The starting design is a 94-residue minibinder that lays its first and third helices against YusO, a putative helix-turn-helix transcriptional regulator from Pseudomonadota.

Target: MAPAKPRFVQLLNRAQRALQRWIEARPESWEGISAAQVGLLFVLRARGDAAVGEIATELGVAPAAVTNLSKRMQAAGMVERVTDAHDARLTRLRMTGSGQEAGTRAGEVLVELNARLSEGFTPEELQTVARWLAQAAALEPGASQD

Starting design: SEERAELLREALSGARAFIRVAEKLDEGVDFSDDDDDDDEDDFERQARRAYRAAKRRADDDDDAEAAARREVRSLLRLHFLAMNELLEDALELQ

Computed backbone of the complex, before any changes:
């Protein structure tokens, strides 16, 4: 007996919506600050401390935008502004312990999600799923017809 | 290593898209009015399309904006997890 053909389009749509509902039921990793400020914390975790200008260049935004976010985050105790060791005119941003907690909480949510998604599957099966998803993600629309 | 550098580059590219969407959400800008599509990341397009779709589905005009913003916020939260997945992998390669 041939197995039924998977309904991939329906499955992908339902999975994406289910993930959205699942994350909505979780505590936010970043209570007390804006999502934009969380993005800056992420950049600092990825780079370590960095000068405002370096962050702005990395993100493709005006330095004033980074400065404004950092001031609100400093007021909330999430980052510190320190003088650059090599150029006293430069201000560097450094994440505080409170800022680091948001990254830790996100890591915990990710562990929970991965455990739920992996249950009942072998590592080999999950690698096959990953390959299929990568192929699907590489789809291109091709040339438009009028 | 090249692998670590590529993972970090991808994670920071994700952070750029994250911040652009988040700033629009924080500023109260109507996502459907944004016509700028230069260098727009796939996530930014996804968020705008999701906003429009959620707004069209709302029964009451008073609730449509709130529903659309909630939809975008859930996408931001998922995108943040994906960014952290890349960063954790990169940090383990040290």
């Amino acid at each position: 007996m041939a197995p039924a053909k998977p309904r991939f389009v329906q499955l992908l749509n339902r999975a994406q919506r289910a993930l959205q509902r699942w994350i909505e039921a979780r505590p936010e990793s970043w209570e007390g600050i804006s999502a934009a400020q969380v993005g800056l914390l992420f950049v600092l975790r990825a780079r370590g401390d960095a000068a405002v200008g370096e962050i702005a260049t990395e993100l493709g935004v005006a330095p004033a935008a980074v400065t404004n976010l950092s001031k609100r985050m400093q007021a909330a105790g999430m980052v510190e502004r320190v003088t650059d060791a090599h150029d006293a005119r430069l201000t560097r941003l450094r994440m505080t312990g409170s800022g680091q907690e948001a990254g830790t909480r996100a890591g915990e949510v990710l562990v929970e999600l991965n455990a739920r998604l992996s249950e009942g599957f072998t590592p080999e099966e999950l690698q096959t799923v990953a390959r299929w998803l990568a192929q699907a993600a590489a789809l291109e629309p091709g040339a438009s017809q009028d | 290593s090249e692998e670590r550098a590529e993972l970090l580059r991808e994670a920071l590219s994700g952070a750029r898209a994250f911040i652009r969407v988040a700033e629009k959400l924080d500023e109260g800008v109507d996502f459907s009015d944004d016509d700028d599509d230069d260098d727009e990341d796939d996530f930014e397009r996804q968020a705008r399309r999701a906003y429009r779709a959620a707004k069209r589905r709302a029964d009451d005009d008073d609730d449509a904006e709130a529903a659309a913003r909630r939809e975008v916020r859930s996408l931001l939260r998922l995108h943040f997890l994906a960014m952290n997945e890349l960063l954790e992998d990169a940090l383990e390669l040290q």

The binder's first helix runs along the target from S34 to L59. Its third helix reaches from target Q20 and W30 across to F42, R45 and L110. All structures and binding effects here are computed estimates, and none has been tested experimentally. Each candidate carries binder mutations made on the parent sequence, the best design so far, and they are kept only if it improves on that parent.

What does L12E/R20L/L91E do? Binder L12 rests against target V43 and E58, while R20 and L91 have no lasting partners. The candidate is expected to be a weaker binder. E12 forms a salt bridge with target R47 but sits near the like-charged E58, and L20 reaches target V61. Repulsion and the lost V43 contact may outweigh the gains.

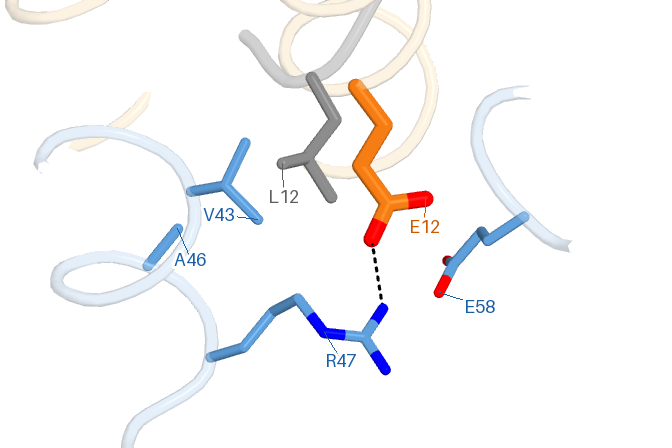
L12E beside target V43, A46, R47 and E58, with the old side chain gray, the new one orange and the target's residues blue. Only one of the repeated predictions is pictured each time, with dashes for its possible hydrogen bonds; some don't hold up in repeat predictions, and the text doesn't count them.

How does L8E/L12F/R16E fare? Binder L8 grazes target A46, L12 meets V43 and E58, and R16 lies against L59, hydrogen bonding to its backbone. Computed binding goes down. E8 has no stable partner, F12 adds target F42, and E16 bonds to L59 through its own backbone. The binder's R73 loses its salt bridge to target E28, so the mutations may unsettle distant contacts.

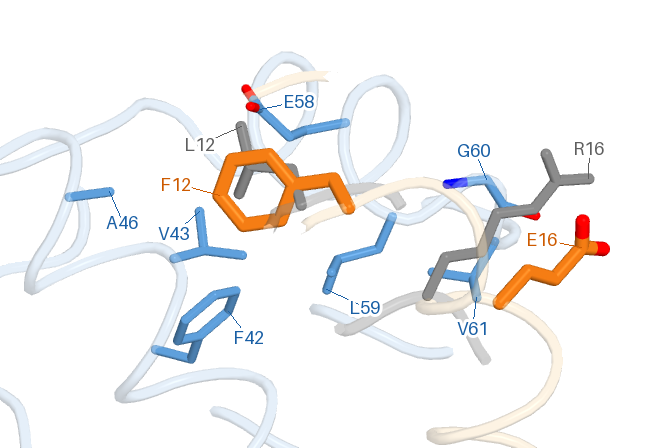
L12F and R16E with target F42, V43, E58 and L59.

What about D26R/R57N/N84G? Binder D26 hydrogen bonds to target S34, R57 sits near the like-charged R17, and N84 touches F42 and bonds to R45. This candidate is far less likely to bind, by the model, which finds no reliable placement for it. Lost hydrogen bonds or a helix-loosening glycine could be responsible.

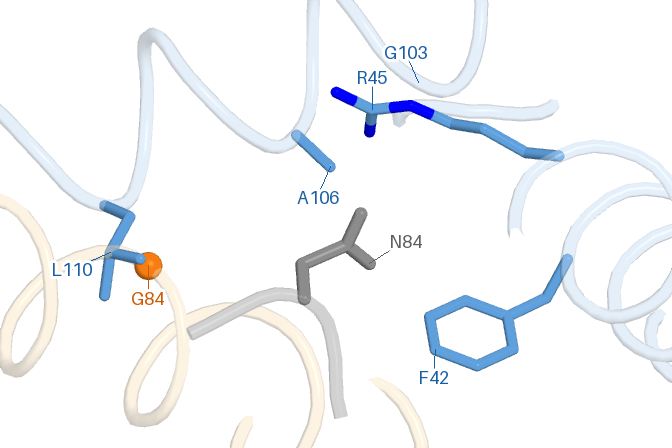
N84G, overlaid on the parent's pose, near target F42, R45 and L110.

What happens with L87F alone? The binder's leucine nestles among target F42, R45 and A46. The mutation is predicted to diminish binding sharply. F87 keeps the same neighbors, but binder I19 loses target L59 and R73 loses E28. The rigid ring probably fits this spot poorly and shifts the binder.

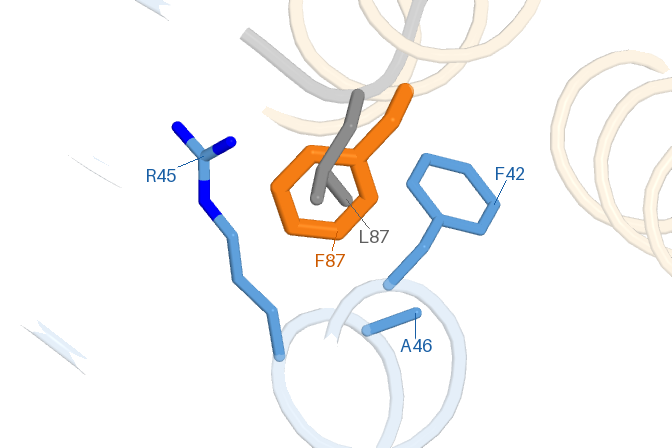
L87F among target F42, R45 and A46.

How does R77L compare with the parent? Binder R77 hydrogen bonds to the backbone of target I23, R26 and P27, and leans on I23, E28 and W30. Computed binding falls. Leucine still touches I23 and W30, but its side chain cannot donate hydrogen bonds. Arginine likely suits this spot because its tip binds backbone carbonyls while its long stem covers nonpolar surface.

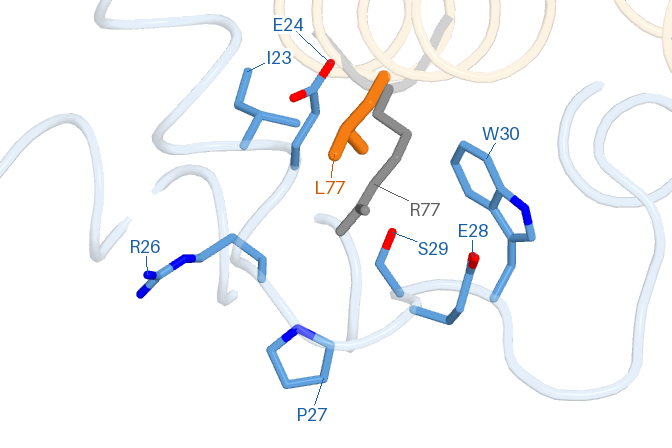
R77L beside target I23, R26, P27, E28 and W30.

Where does A11F/E85D/L87F lead? Binder A11 touches target F42, E85 touches L110, and L87 contacts F42, R45 and A46. A much weaker binder is expected. F11 meets target F42 and A46, D85 keeps L110, and F87 loses F42. The rings may crowd each other, though L87F is already costly by itself.

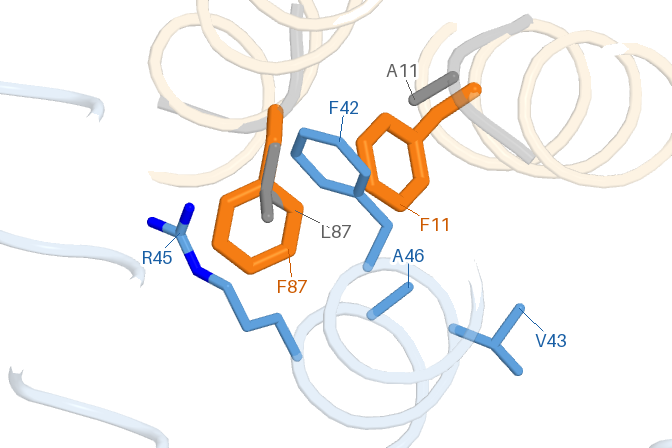
L87F and A11F around target F42, R45 and A46.

What follows from S74A/M83T/L87D? Binder S74 hydrogen bonds to target Q20 and touches E24, while M83 and L87 both cover F42. Computed binding drops steeply, and the model cannot settle on a bound arrangement. Smaller, more polar side chains plausibly leave target F42 poorly covered, although no mutation is isolated.

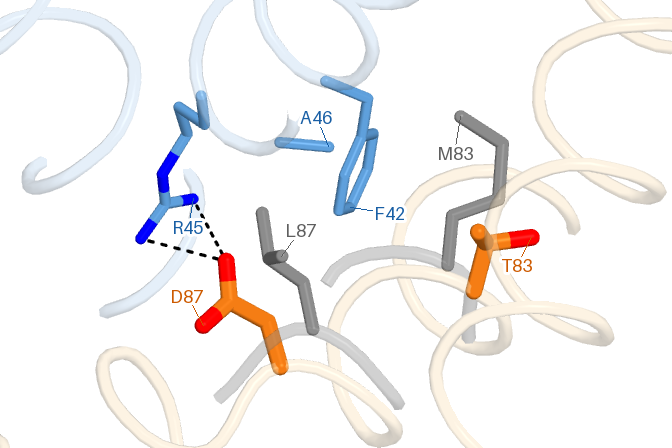
L87D and M83T near target F42, R45 and A46.

What is the effect of F80Q? The binder's ring sits among target W30, V38, F42 and A106. Predicted binding is essentially unchanged, so the parent sequence stays. Q80 keeps only W30, while binder R73 picks up W30 and L81 gains target L110. These additions may compensate, but the ring appears less essential than its position suggests.

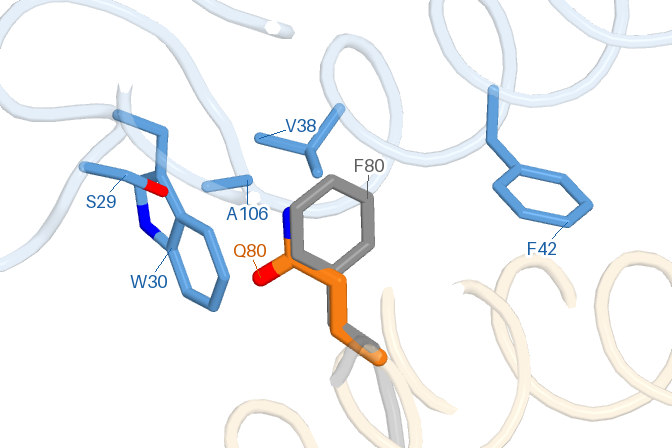
F80Q among target W30, V38, F42 and A106.

What does A11G change? Binder A11 presses its methyl group against target F42. The candidate is less likely to bind, by the model. Glycine hardly reaches F42, and binder R77 loses its backbone bonds to target I23 and R26. Alanine probably both fills a small gap and steadies the helix.

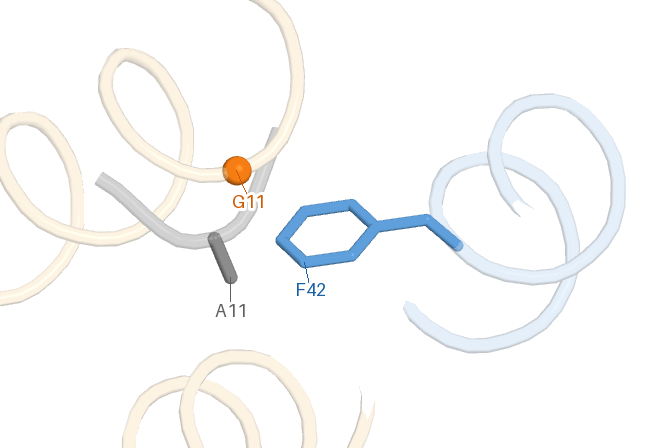
A11G next to target F42.

How does I19W/L76I/L81M turn out? Binder I19 contacts target G39 and L59, L76 brushes A35, and L81 meets V109. The combination is predicted to diminish binding. W19 trades its predecessor's partners for target V61 and L69, I76 settles against A35, and M81 adds I23 and L110. Tryptophan may be too bulky to sit where isoleucine does, but its share of the loss is unknown.

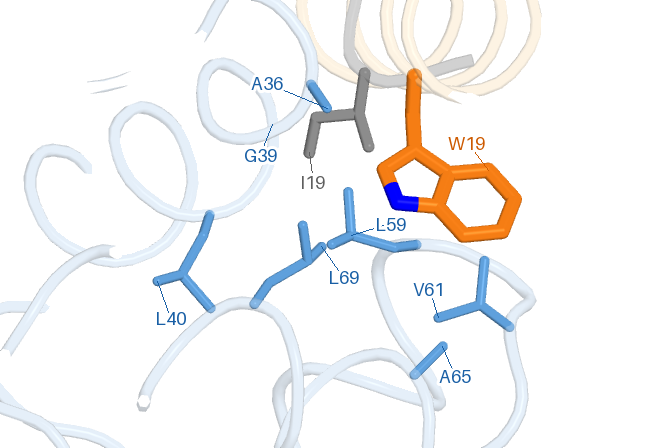
I19W with target G39, L59, V61 and L69.

What comes of A15V/R16W/S74K? Binder A15 lightly touches target F42 and L59, R16 bonds to the L59 backbone, and S74 bonds to Q20. This is expected to be a far weaker binder, with no dependable modeled position. Each replacement is larger, so crowding is a plausible cause.

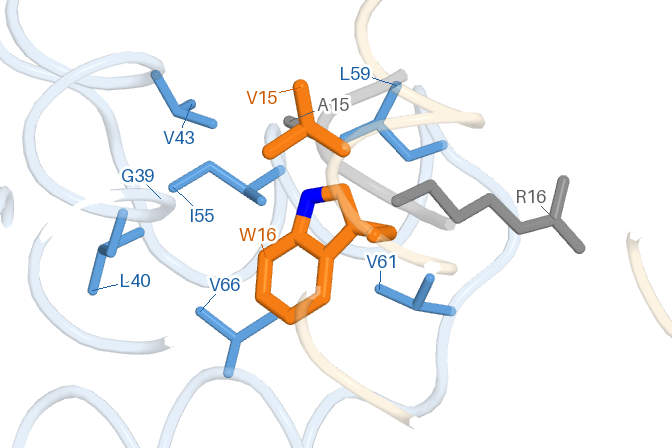
R16W and A15V near target G39, V43, L59 and V61.

What does the model make of F18M? Binder F18 lies against target A35 and V38. Computed binding goes down. Methionine only skims target V38 and F42, and binder R77 loses backbone bonds at I23 and R26. A flat, rigid ring may brace the binder here better than a flexible chain.

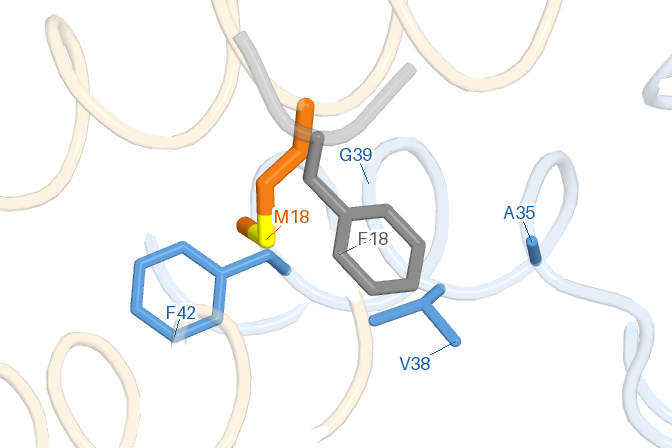
F18M beside target A35, V38, G39 and F42.

How does N84Y compare? Binder N84 touches target F42 and hydrogen bonds to R45. The candidate is about as likely to bind as its parent, by the model, and is not kept. Tyrosine contacts target G107 instead, while binder E85 gains a hydrogen bond to N114. The exchange seems roughly even.

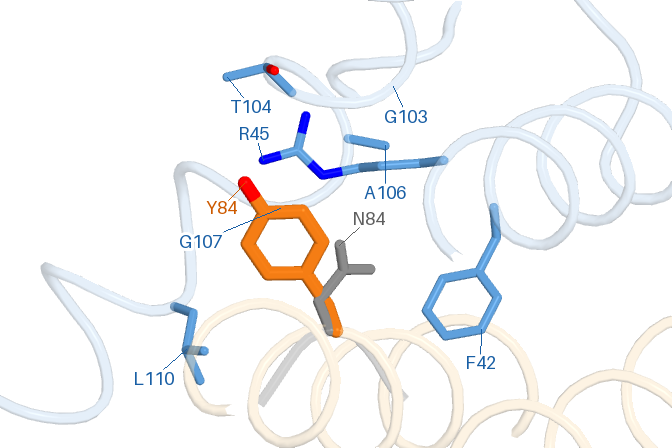
N84Y with target F42, R45 and G107.

What happens with F80M? The parent's F80 contacts target W30, V38, F42 and A106. The mutation is predicted to diminish binding. Methionine retains W30 and V38, yet glutamine retains less with no apparent penalty. The contacts do not explain the difference.

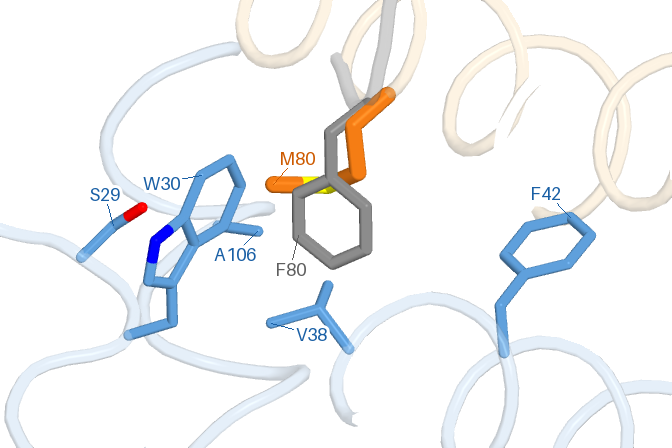
F80M among target W30, V38, F42 and A106.

What does S74I do? Binder S74 hydrogen bonds to target Q20 and touches E24. Computed binding goes up, and this candidate becomes the parent sequence. Isoleucine gives up the hydrogen bond but stays against E24, probably covering the nonpolar stem of that side chain. Binder L12 gains target R47, L81 gains L110, and R57 is no longer near the like-charged R17, so a slight reseating may contribute.

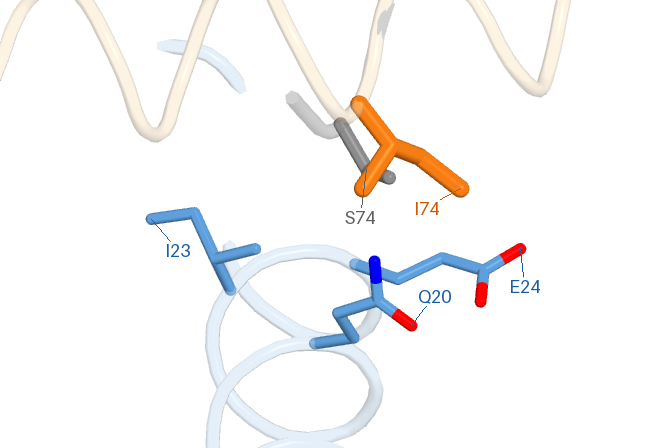
S74I beside target Q20, I23 and E24.

Where does I19F/E23L/D33L lead? Binder I19 contacts target G39 and L59, E23 touches A36, and D33 sits in a loop with no regular partner. The candidate is expected to be a stronger binder, and all three mutations join S74I in the parent sequence. F19 holds target G39 and L59, which tryptophan did not, and adds A36, V61 and L69. Binder L23 meets target V61, while L33 stays unengaged. Fuller coverage of this nonpolar patch is the likely reason, though no mutation is tested alone.

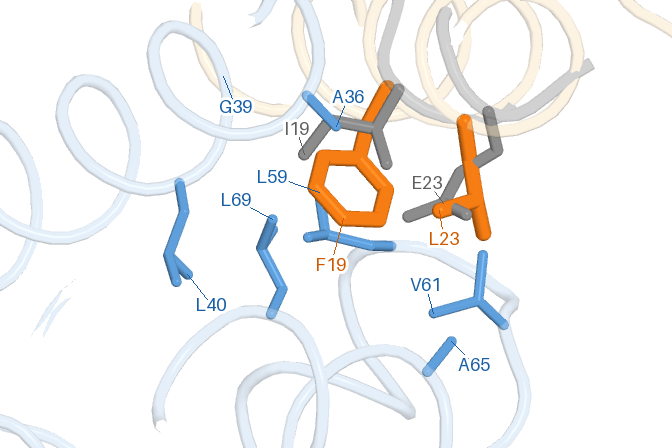
I19F and E23L with target A36, G39, L59, V61 and L69.

How does L12N/R73Y/L81E fare? Binder L12 now contacts target V43, A46, R47 and E58, R73 forms a salt bridge with E28, and L81 meets I23, V109 and L110. Binding is less likely, by the model. N12 keeps only target E58, now with a hydrogen bond, Y73 moves to W30, and E81 touches V109 and bonds to the L110 backbone. The new bonds probably cannot repay the lost nonpolar contacts and salt bridge.

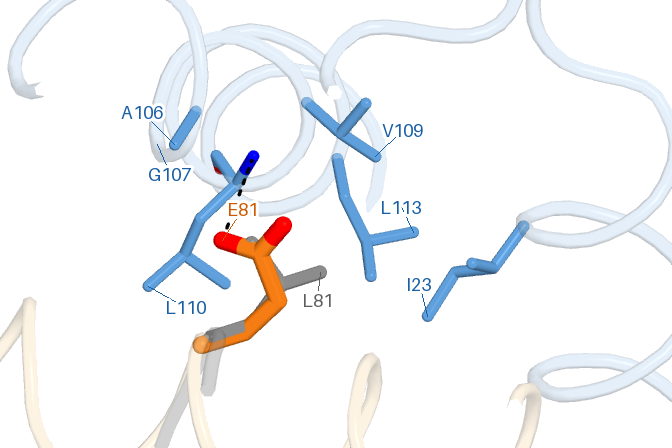
L81E near target I23, V109, L110 and L113.

What about L78F/E85D/E88Y? Binder L78 lies against target L19, Q20 and I23, E85 touches L110, and E88 forms a salt bridge with R45. A weaker binder is expected. F78 and D85 keep their predecessors' neighbors, while Y88 turns to target V111. Losing the salt bridge may matter, as may extra bulk at position 78.

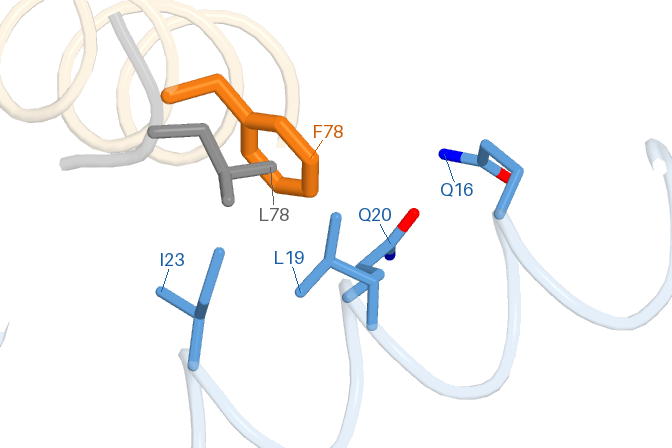
L78F beside target Q16, L19, Q20 and I23.

The best design overall carries I19F/E23L/D33L/S74I. It has a confidently modeled interface and is predicted to bind far better than the start.

Final design: SEERAELLREALSGARAFFRVALKLDEGVDFSLDDDDDDEDDFERQARRAYRAAKRRADDDDDAEAAARREVRILLRLHFLAMNELLEDALELQ

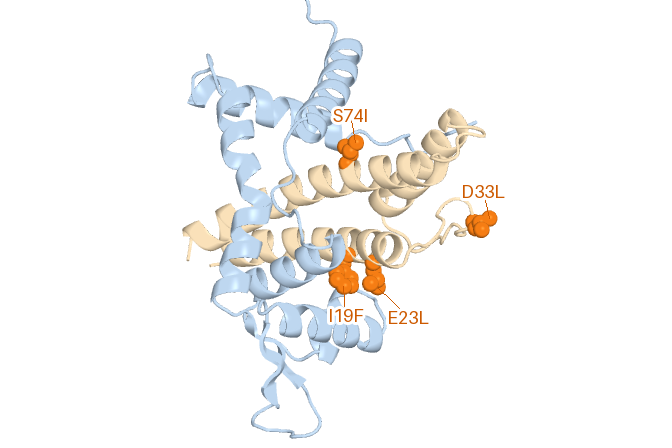
The final complex, with the target pale blue, the binder pale orange and the side chains that differ from the start as orange spheres.

For this target, the predictions favor closely fitted nonpolar side chains with a few polar anchors. On the binder's first helix, that means alanine at 11 against target F42, leucine at 12 by V43, and phenylalanine at 18. The pair F19 and L23 is favored over the target patch around L59, V61 and L69.

On the third helix, the predictions favor isoleucine at 74 against target E24, arginine at 77 to bond with the backbone around I23 and R26, and leucine at 87 beside F42, R45 and A46. Binder L78 and L81 near target I23, and the salt bridges from binder R73 to target E28 and binder E88 to target R45, also seem worth keeping, though that evidence comes from combined mutations. Position 84 tolerates tyrosine, and 80 tolerates glutamine but not methionine.

The clearest thing to avoid is phenylalanine at 87, followed by G11, M18, L77 and M80 in the binder. More tentatively, the predictions disfavor polar replacements for the interface leucines and added bulk at 15 and 16.